# Mutating a minibinder against TsaE

Target, the tRNA threonylcarbamoyladenosine biosynthesis protein TsaE from Bacillota (possibly one domain of it): MGRELGQRLIGGMVIILRGDLGAGKTSFAQGVAEGLGVSLPVTSPTFALIQLYEGRHLNLVHCDFYRLKSPQEALDIGFLEYQTARNVVLVEWGDAFRELMPGDVLTLDMIYTEAGRKIHLEQVASKYQAIIDEWVQACQSSVSTPRPR

Starting binder, 93 residues: DVERIKELIEASLKRLKKRLKREGKVKSARIRIRFRSKDGSGSASADLRIPARYLSDDAIVQARIEVYIDEVERILSQNPDVDPEVDAELVER

This is the structural model for those sequences.
Amino acid sequence: MGRELGQRLIGGMVIILRGDLGAGKTSFAQGVAEGLGVSLPVTSPTFALIQLYEGRHLNLVHCDFYRLKSPQEALDIGFLEYQTARNVVLVEWGDAFRELMPGDVLTLDMIYTEAGRKIHLEQVASKYQAIIDEWVQACQSSVSTPRPR
Amino acid sequence: DVERIKELIEASLKRLKKRLKREGKVKSARIRIRFRSKDGSGSASADLRIPARYLSDDAIVQARIEVYIDEVERILSQNPDVDPEVDAELVER
């Protein structure tokens, strides 16, 4: 799933990975890195670090906000500087810090079930809809979009 | 060597702290380690930022260096064919 998404991402996209420990967020990030052409293994960063990996055409910026206590701490580590057209930004545990994210941020809710890993998207900006549709087709339904209440 | 990297970081931060008093618009110190594969096929970097207001608090600085060094060690152990390069600077943003 992550590799297929990484192959389709465009610069400037910011993605929040949400889900409990063990939901596969780091494994998904490794797949995204592979899709972007990153040759070095991706690891889960600490709260004080932002990791940048050079891909084929875009960089992967990987952050983990789990231990951050306020939006000011994310500003202090320079998070906003990484939101550029050359980067795709992947943020684990970023949901509490949405005020620092662009309005078109993608939120991926990662759920581990008996049948396997499942990803649900909360909201997809119209400019990313074609990318998401192609990704869903490539993954053959392991990914879901927002459902009606 | 992780211990040598830690010593370089500590020395670099000492130099940056002395410069901080001369540069009134500084927001943070940034430590960057770039990991370049020996065959030239790839690179990555990991950044540590310490806000200027914390640079005089040795306990905070040391704690953040220790977390950062643990991560650097993990990256190096998983990537034996990379060369680390340390860079440190004061950042106005």

The binder's second strand pairs with the target strand running from Ile50 to Glu54. Its second helix lies against target Leu49 and the loop around Thr43, while binder Arg49 and Arg53 form salt bridges with target Glu81 and Asp76.

All structures and outcomes here come from computation, not measurement. Each mutant is compared with the parent sequence, meaning the best design up to that point.

## 1. Q78R

Binder Gln78, in the second helix, only grazes target Pro41 and Thr43. Arginine leaves predicted affinity about the same and is not kept. It packs against target Thr43, but that contact appears to add little.

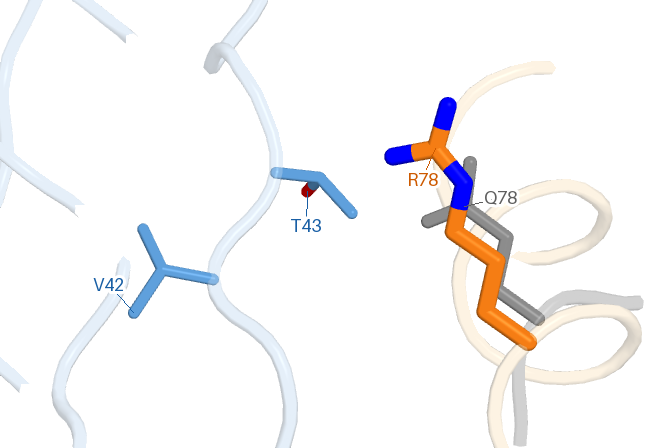
Q78R beside target Val42 and Thr43, with the old side chain gray, the new one orange and target residues blue. Here and below, any dashes link polar atoms that lie close in one sampled model; the description keeps to bonds found in a majority of the models.

## 2. K14E

Binder Lys14 sits in the first helix, with no steady target contact. The mutation is predicted to be harmless, and the parent sequence stays. Glutamate finds no partner either, which probably explains why the charge reversal is tolerated.

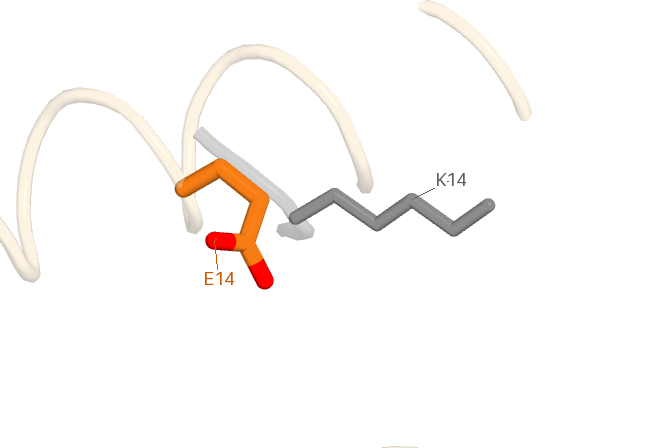
K14E, with no target residue near enough to draw.

## 3. F35D/P51M

Phe35, in the binder's first strand, brushes target Leu40, and Pro51, in the second, rests against target Asp76. The mutant ranks lower and is dropped. It cannot be placed reliably on the target. Swapping an aromatic ring for a charge could disturb the fold, as could losing a rigid proline, but the effects are not separable.

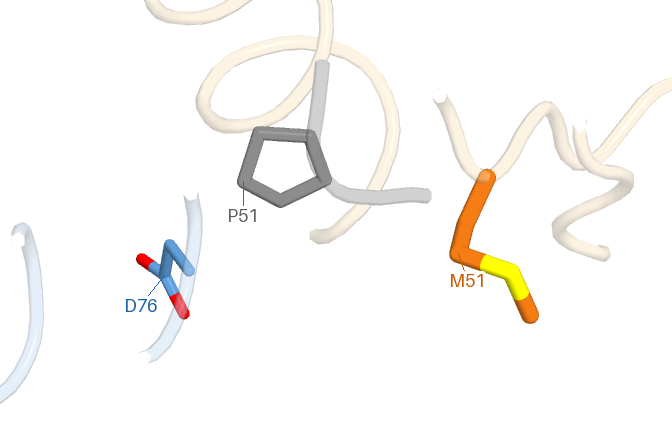
P51M near target Asp76, with the mutant laid onto the parent's pose.

## 4. R74K

From the second helix, binder Arg74 hydrogen-bonds to the backbone of target Ser44. The predicted effect is neutral, so arginine remains. Lysine loses that bond and only skims target Thr43, suggesting that the bond contributes little here.

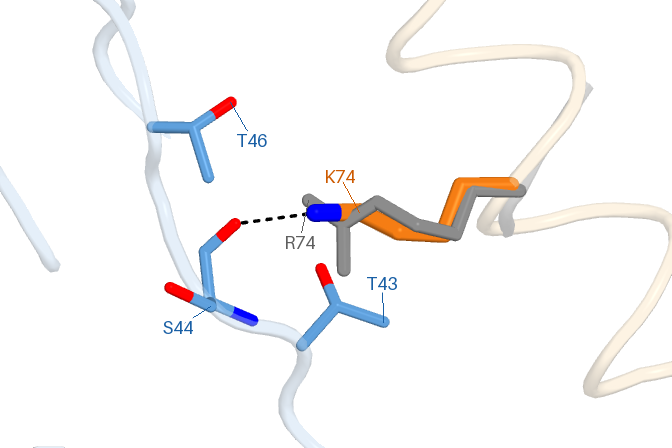
R74K with target Thr43, Ser44 and Thr46.

## 5. R32E/N79G

Binder Arg32, in the first strand, lightly touches target Tyr82, while binder loop residue Asn79 leans on target Pro41. Predicted affinity is lower, and neither mutation is kept. The model yields no dependable binding arrangement. Added negative charge may suit this acidic site poorly, or the loop may miss its side chain.

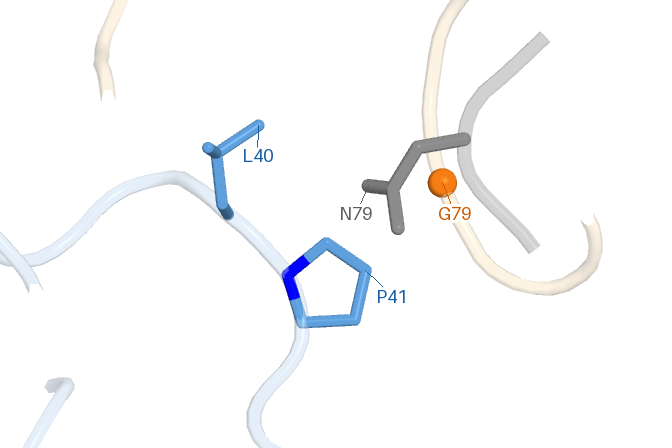
N79G beside target Leu40 and Pro41.

## 6. D47E

Asp47, in the binder's pairing strand, makes a backbone hydrogen bond with target Ile50 and also bonds to target Tyr82. This mutant ranks level with the parent sequence and is set aside. Glutamate still bonds to Tyr82 and now packs against it, but the backbone bond is no longer seen. The gain and loss may cancel.

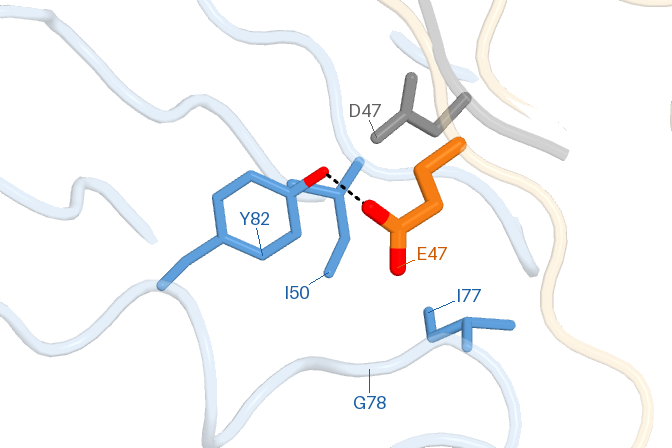
D47E among target Ile50, Ile77, Gly78 and Tyr82.

## 7. S45A

On the same strand, binder Ser45 pairs backbone to backbone with target Leu52. With alanine, predicted affinity is higher, and S45A enters the parent sequence. Ala45 preserves the pairing and adds packing against Leu52. A methyl group is probably a better neighbour for leucine than a hydroxyl, which is costly to shield from water.

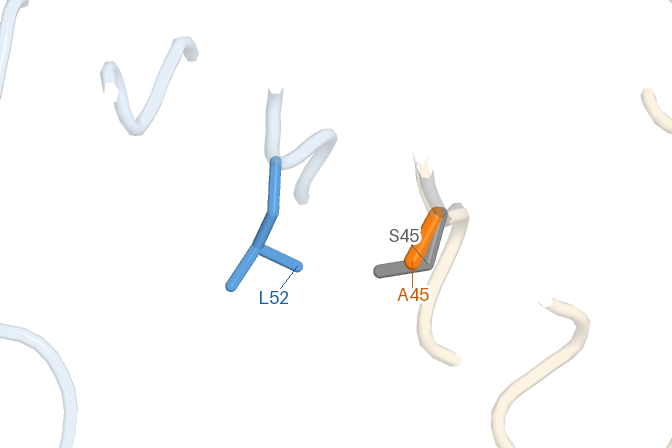
S45A next to target Leu52.

## 8. S43N

Binder Ser43 pairs with the backbone of target Glu54 and packs against that residue. The ranking hardly moves, and serine stays. Asparagine retains these contacts and adds a hydrogen bond to Glu54, perhaps worth little because water competes for the same groups.

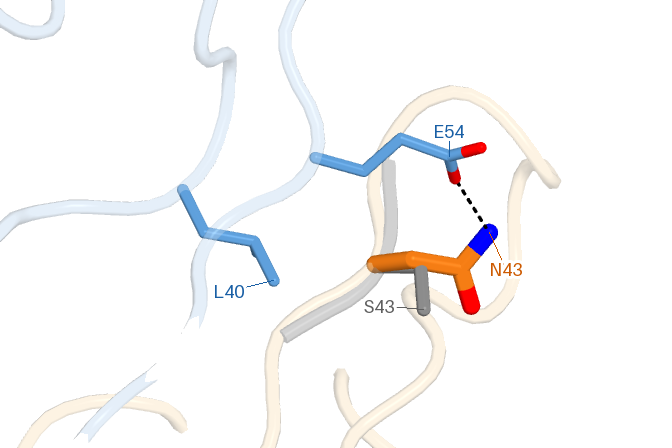
S43N with target Leu40 and Glu54.

## 9. R32Y

Binder Arg32 has only glancing contact with target Leu52 and Tyr82. The predicted effect is strongly negative, and the mutation is discarded. No trustworthy pose emerges, and arginine's sparse contacts do not explain so large a loss. Its charge or its role within the binder may matter.

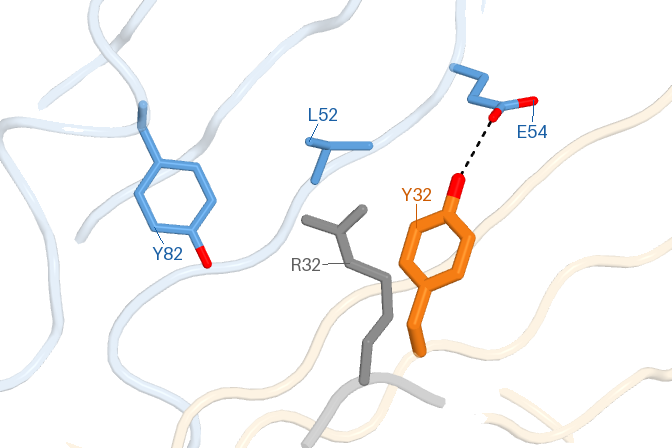
R32Y near target Leu52, Glu54 and Tyr82.

## 10. V67Q/Q78A

In the binder's second helix, Val67 grazes target Thr46 and Gln78 grazes target Thr43. Together the mutations are predicted to be helpful, and both are carried forward. Gln67 just reaches target Phe47, while Ala78 has no persistent contact. These contacts do not account for the gain, and neither mutation can be credited alone.

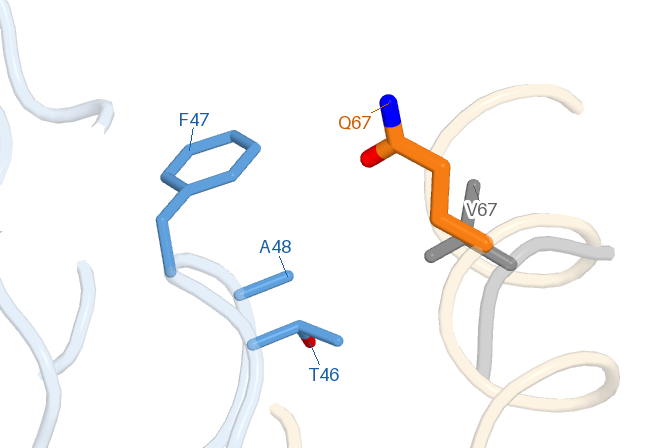
V67Q beside target Thr46, Phe47 and Ala48.

## 11. A44M

Binder Ala44, in the pairing strand, sits against target Tyr53. The mutant ranks higher and becomes the parent sequence. Met44 packs against target Leu40 and Gln51 as well as Tyr53, so its long, flexible side chain likely fills space that alanine leaves open. Elsewhere, binder Glu71 gains a hydrogen bond to the backbone of target Thr46, and binder Arg74 also bonds to that threonine, which may contribute.

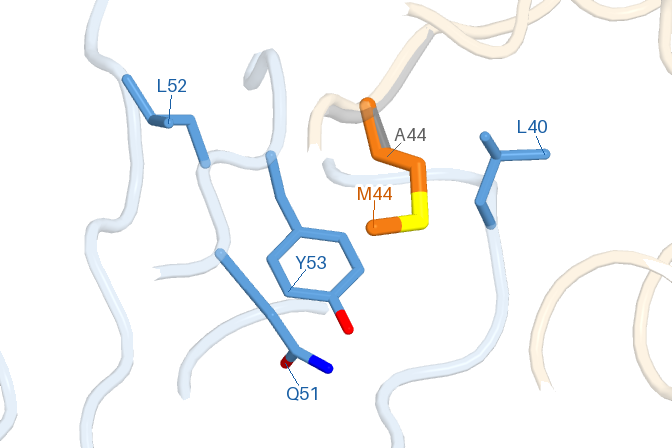
A44M with target Leu40, Gln51, Leu52 and Tyr53.

## 12. S43A

Binder Ser43 still meets target Glu54 through backbone pairing and packing. Predicted affinity is essentially unchanged, and the parent sequence stands. Alanine makes the same contacts, so the hydroxyl seems dispensable.

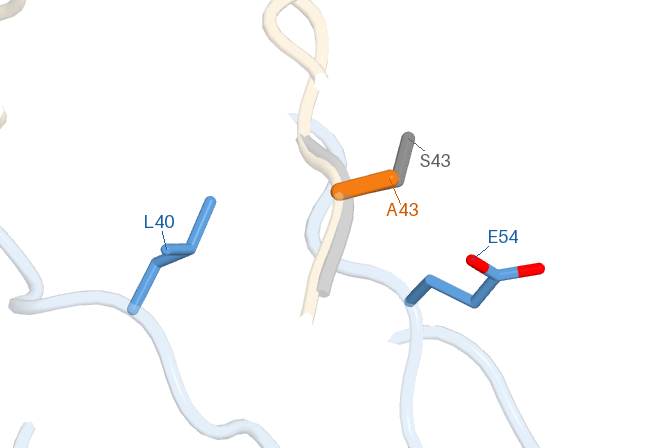
S43A beside target Leu40 and Glu54.

## 13. A45T

Binder Ala45 both pairs with and packs against target Leu52. Threonine is predicted to be harmful and is not adopted. The backbone bond survives, but the packing goes, and binder Glu71 loses its packing and backbone-directed bond at target Thr46. New contacts from binder Arg34 to target Glu54 and binder Arg49 to target Gly78 do not compensate. As with serine, a hydroxyl seems a poor match for the leucine.

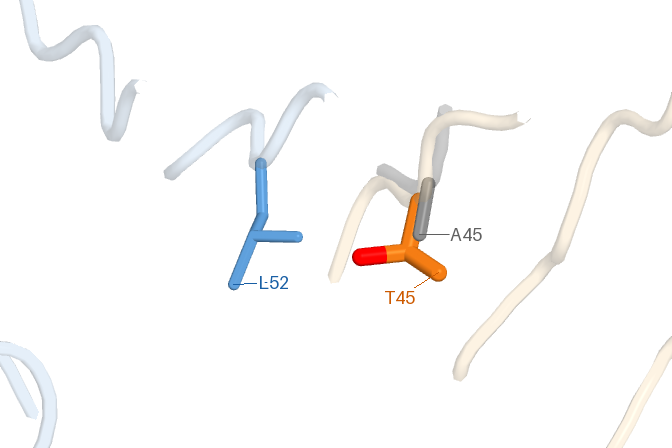
A45T next to target Leu52.

## 14. G42L

Binder Gly42, in the loop before the pairing strand, brushes target Ser39 and Leu40. The mutant ranks far lower, so glycine stays. Leu42 makes only faint contact with target Ser39 and Pro41. Binder Ser43, Met44 and Ala45 lose their packing against target Glu54, Leu40 and Leu52, respectively, although Glu54 gains polar contacts. The loop may need glycine's small size or backbone freedom to seat the strand.

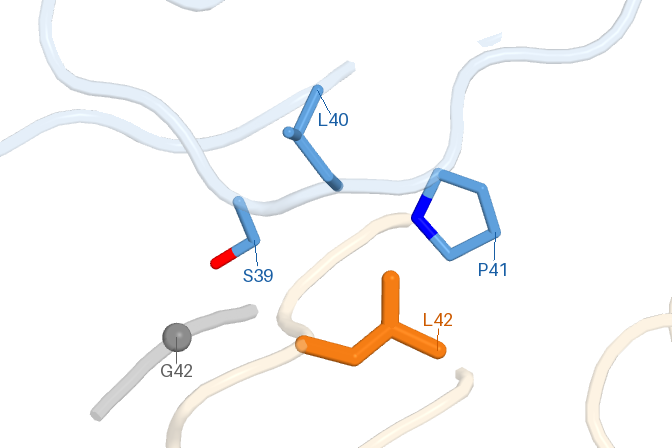
G42L near target Ser39, Leu40 and Pro41.

## 15. A45T/A46L

Binder Ala45 pairs with and rests on target Leu52, while its neighbour Ala46 scarcely reaches target Ile50 and Gln51. Predicted affinity is much lower, and the pair is rejected. Leu46 packs against target Leu49, but Thr45 again loses the Leu52 packing. Binder Ser43 and Glu71 also lose packing, despite new salt bridges elsewhere. The drop exceeds that of A45T alone, suggesting that leucine crowds the interface in this background.

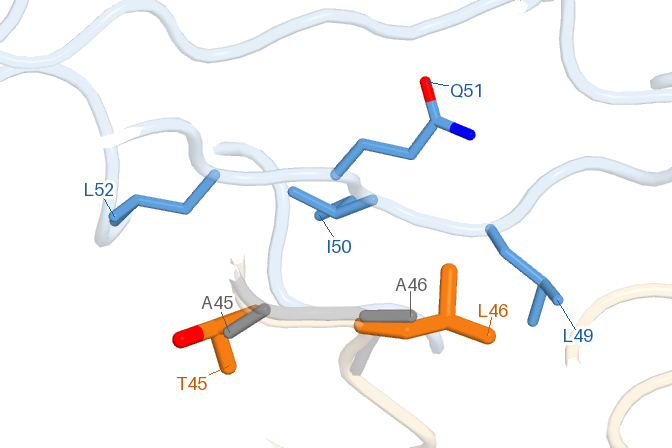
A45T/A46L along target Leu49, Ile50, Gln51 and Leu52.

## 16. S41A/S43G

The backbone of binder loop residue Ser41 hydrogen-bonds to target Ser39, and binder Ser43 pairs and packs with target Glu54. The predicted effect is negative, leaving the parent sequence in place. Ala41 merely brushes Ser39, and Gly43 keeps only the pairing. Binder Arg36 gains a salt bridge to Glu54, while binder Glu71 loses its bond to the target Thr46 backbone. Glycine may loosen the strand, but either mutation could be responsible.

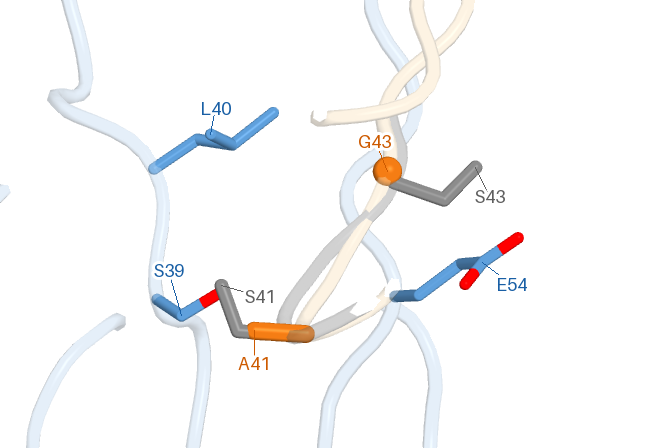
S41A/S43G with target Ser39, Leu40 and Glu54.

## 17. R32K/E71D

Binder Arg32 skims target Leu52 and Tyr82. Binder Glu71, in the second helix, hydrogen-bonds to target Thr46 and Gln51 and packs against Thr46 and Leu49. This mutant ranks lower and is not kept. Lys32 has no stable target contact. Asp71 holds on to Thr46 and Leu49 and adds target Pro45, but loses Gln51, and binder Ala45 stops packing against Leu52. Both charges are preserved, so reach or shape probably matters at one or both positions.

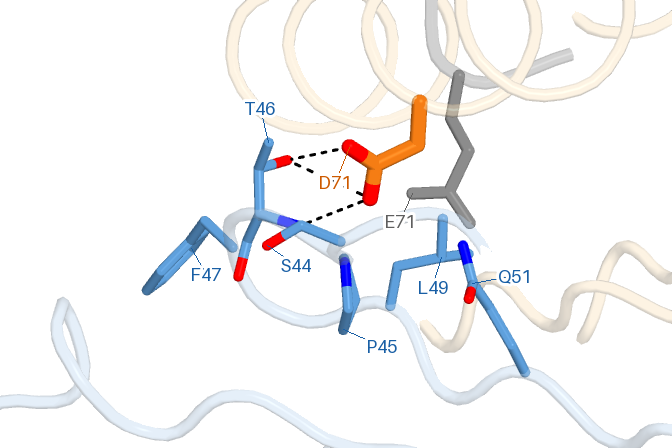
E71D among target Pro45, Thr46, Leu49 and Gln51.

## The resulting design

The best design carries A44M/S45A/V67Q/Q78A. It ranks far higher than the starting binder, and its interface is predicted with confidence.

Final sequence: DVERIKELIEASLKRLKKRLKREGKVKSARIRIRFRSKDGSGSMAADLRIPARYLSDDAIVQARIEQYIDEVERILSANPDVDPEVDAELVER

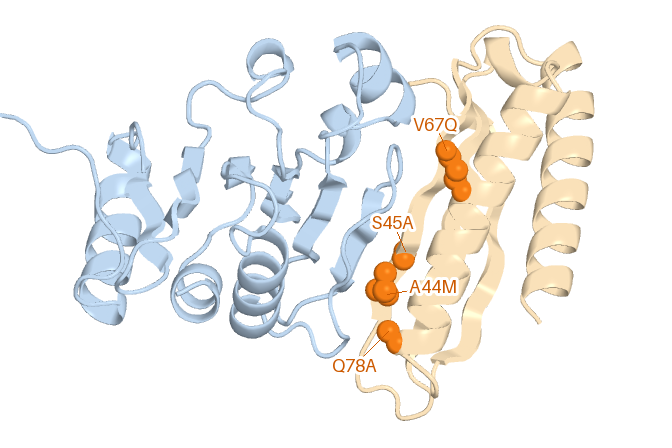
The whole final complex, with the target pale blue, the binder pale orange and side chains that differ from the start as orange spheres.

## What this target wants from a binder

The predictions favor a strand whose positions 43, 45 and 47 pair with the backbone of target Glu54, Leu52 and Ile50, with nonpolar side chains sized to their surroundings. Binder position 44 suits a long methionine reaching target Leu40, Gln51 and Tyr53, while position 45 suits a small alanine against Leu52. Position 43 accepts serine, asparagine or alanine.

Around the strand, binder Leu48, Tyr68 and Glu71 cover target Leu49, and Glu71 also bonds to target Thr46 and Gln51. Binder Arg49 and Arg53 meet the acidic target Glu81 and Asp76. These contacts appear in the model, but none of these binder residues is mutated alone. Binder Gln67 and Ala78 are favored as a pair, for unclear reasons.

On the binder, the predictions argue against a hydroxyl at 45, leucine in place of Gly42, tyrosine in place of Arg32, and leucine at 46, at least alongside Thr45. They favor preserving close packing along the paired strand over trading it for extra hydrogen bonds or salt bridges.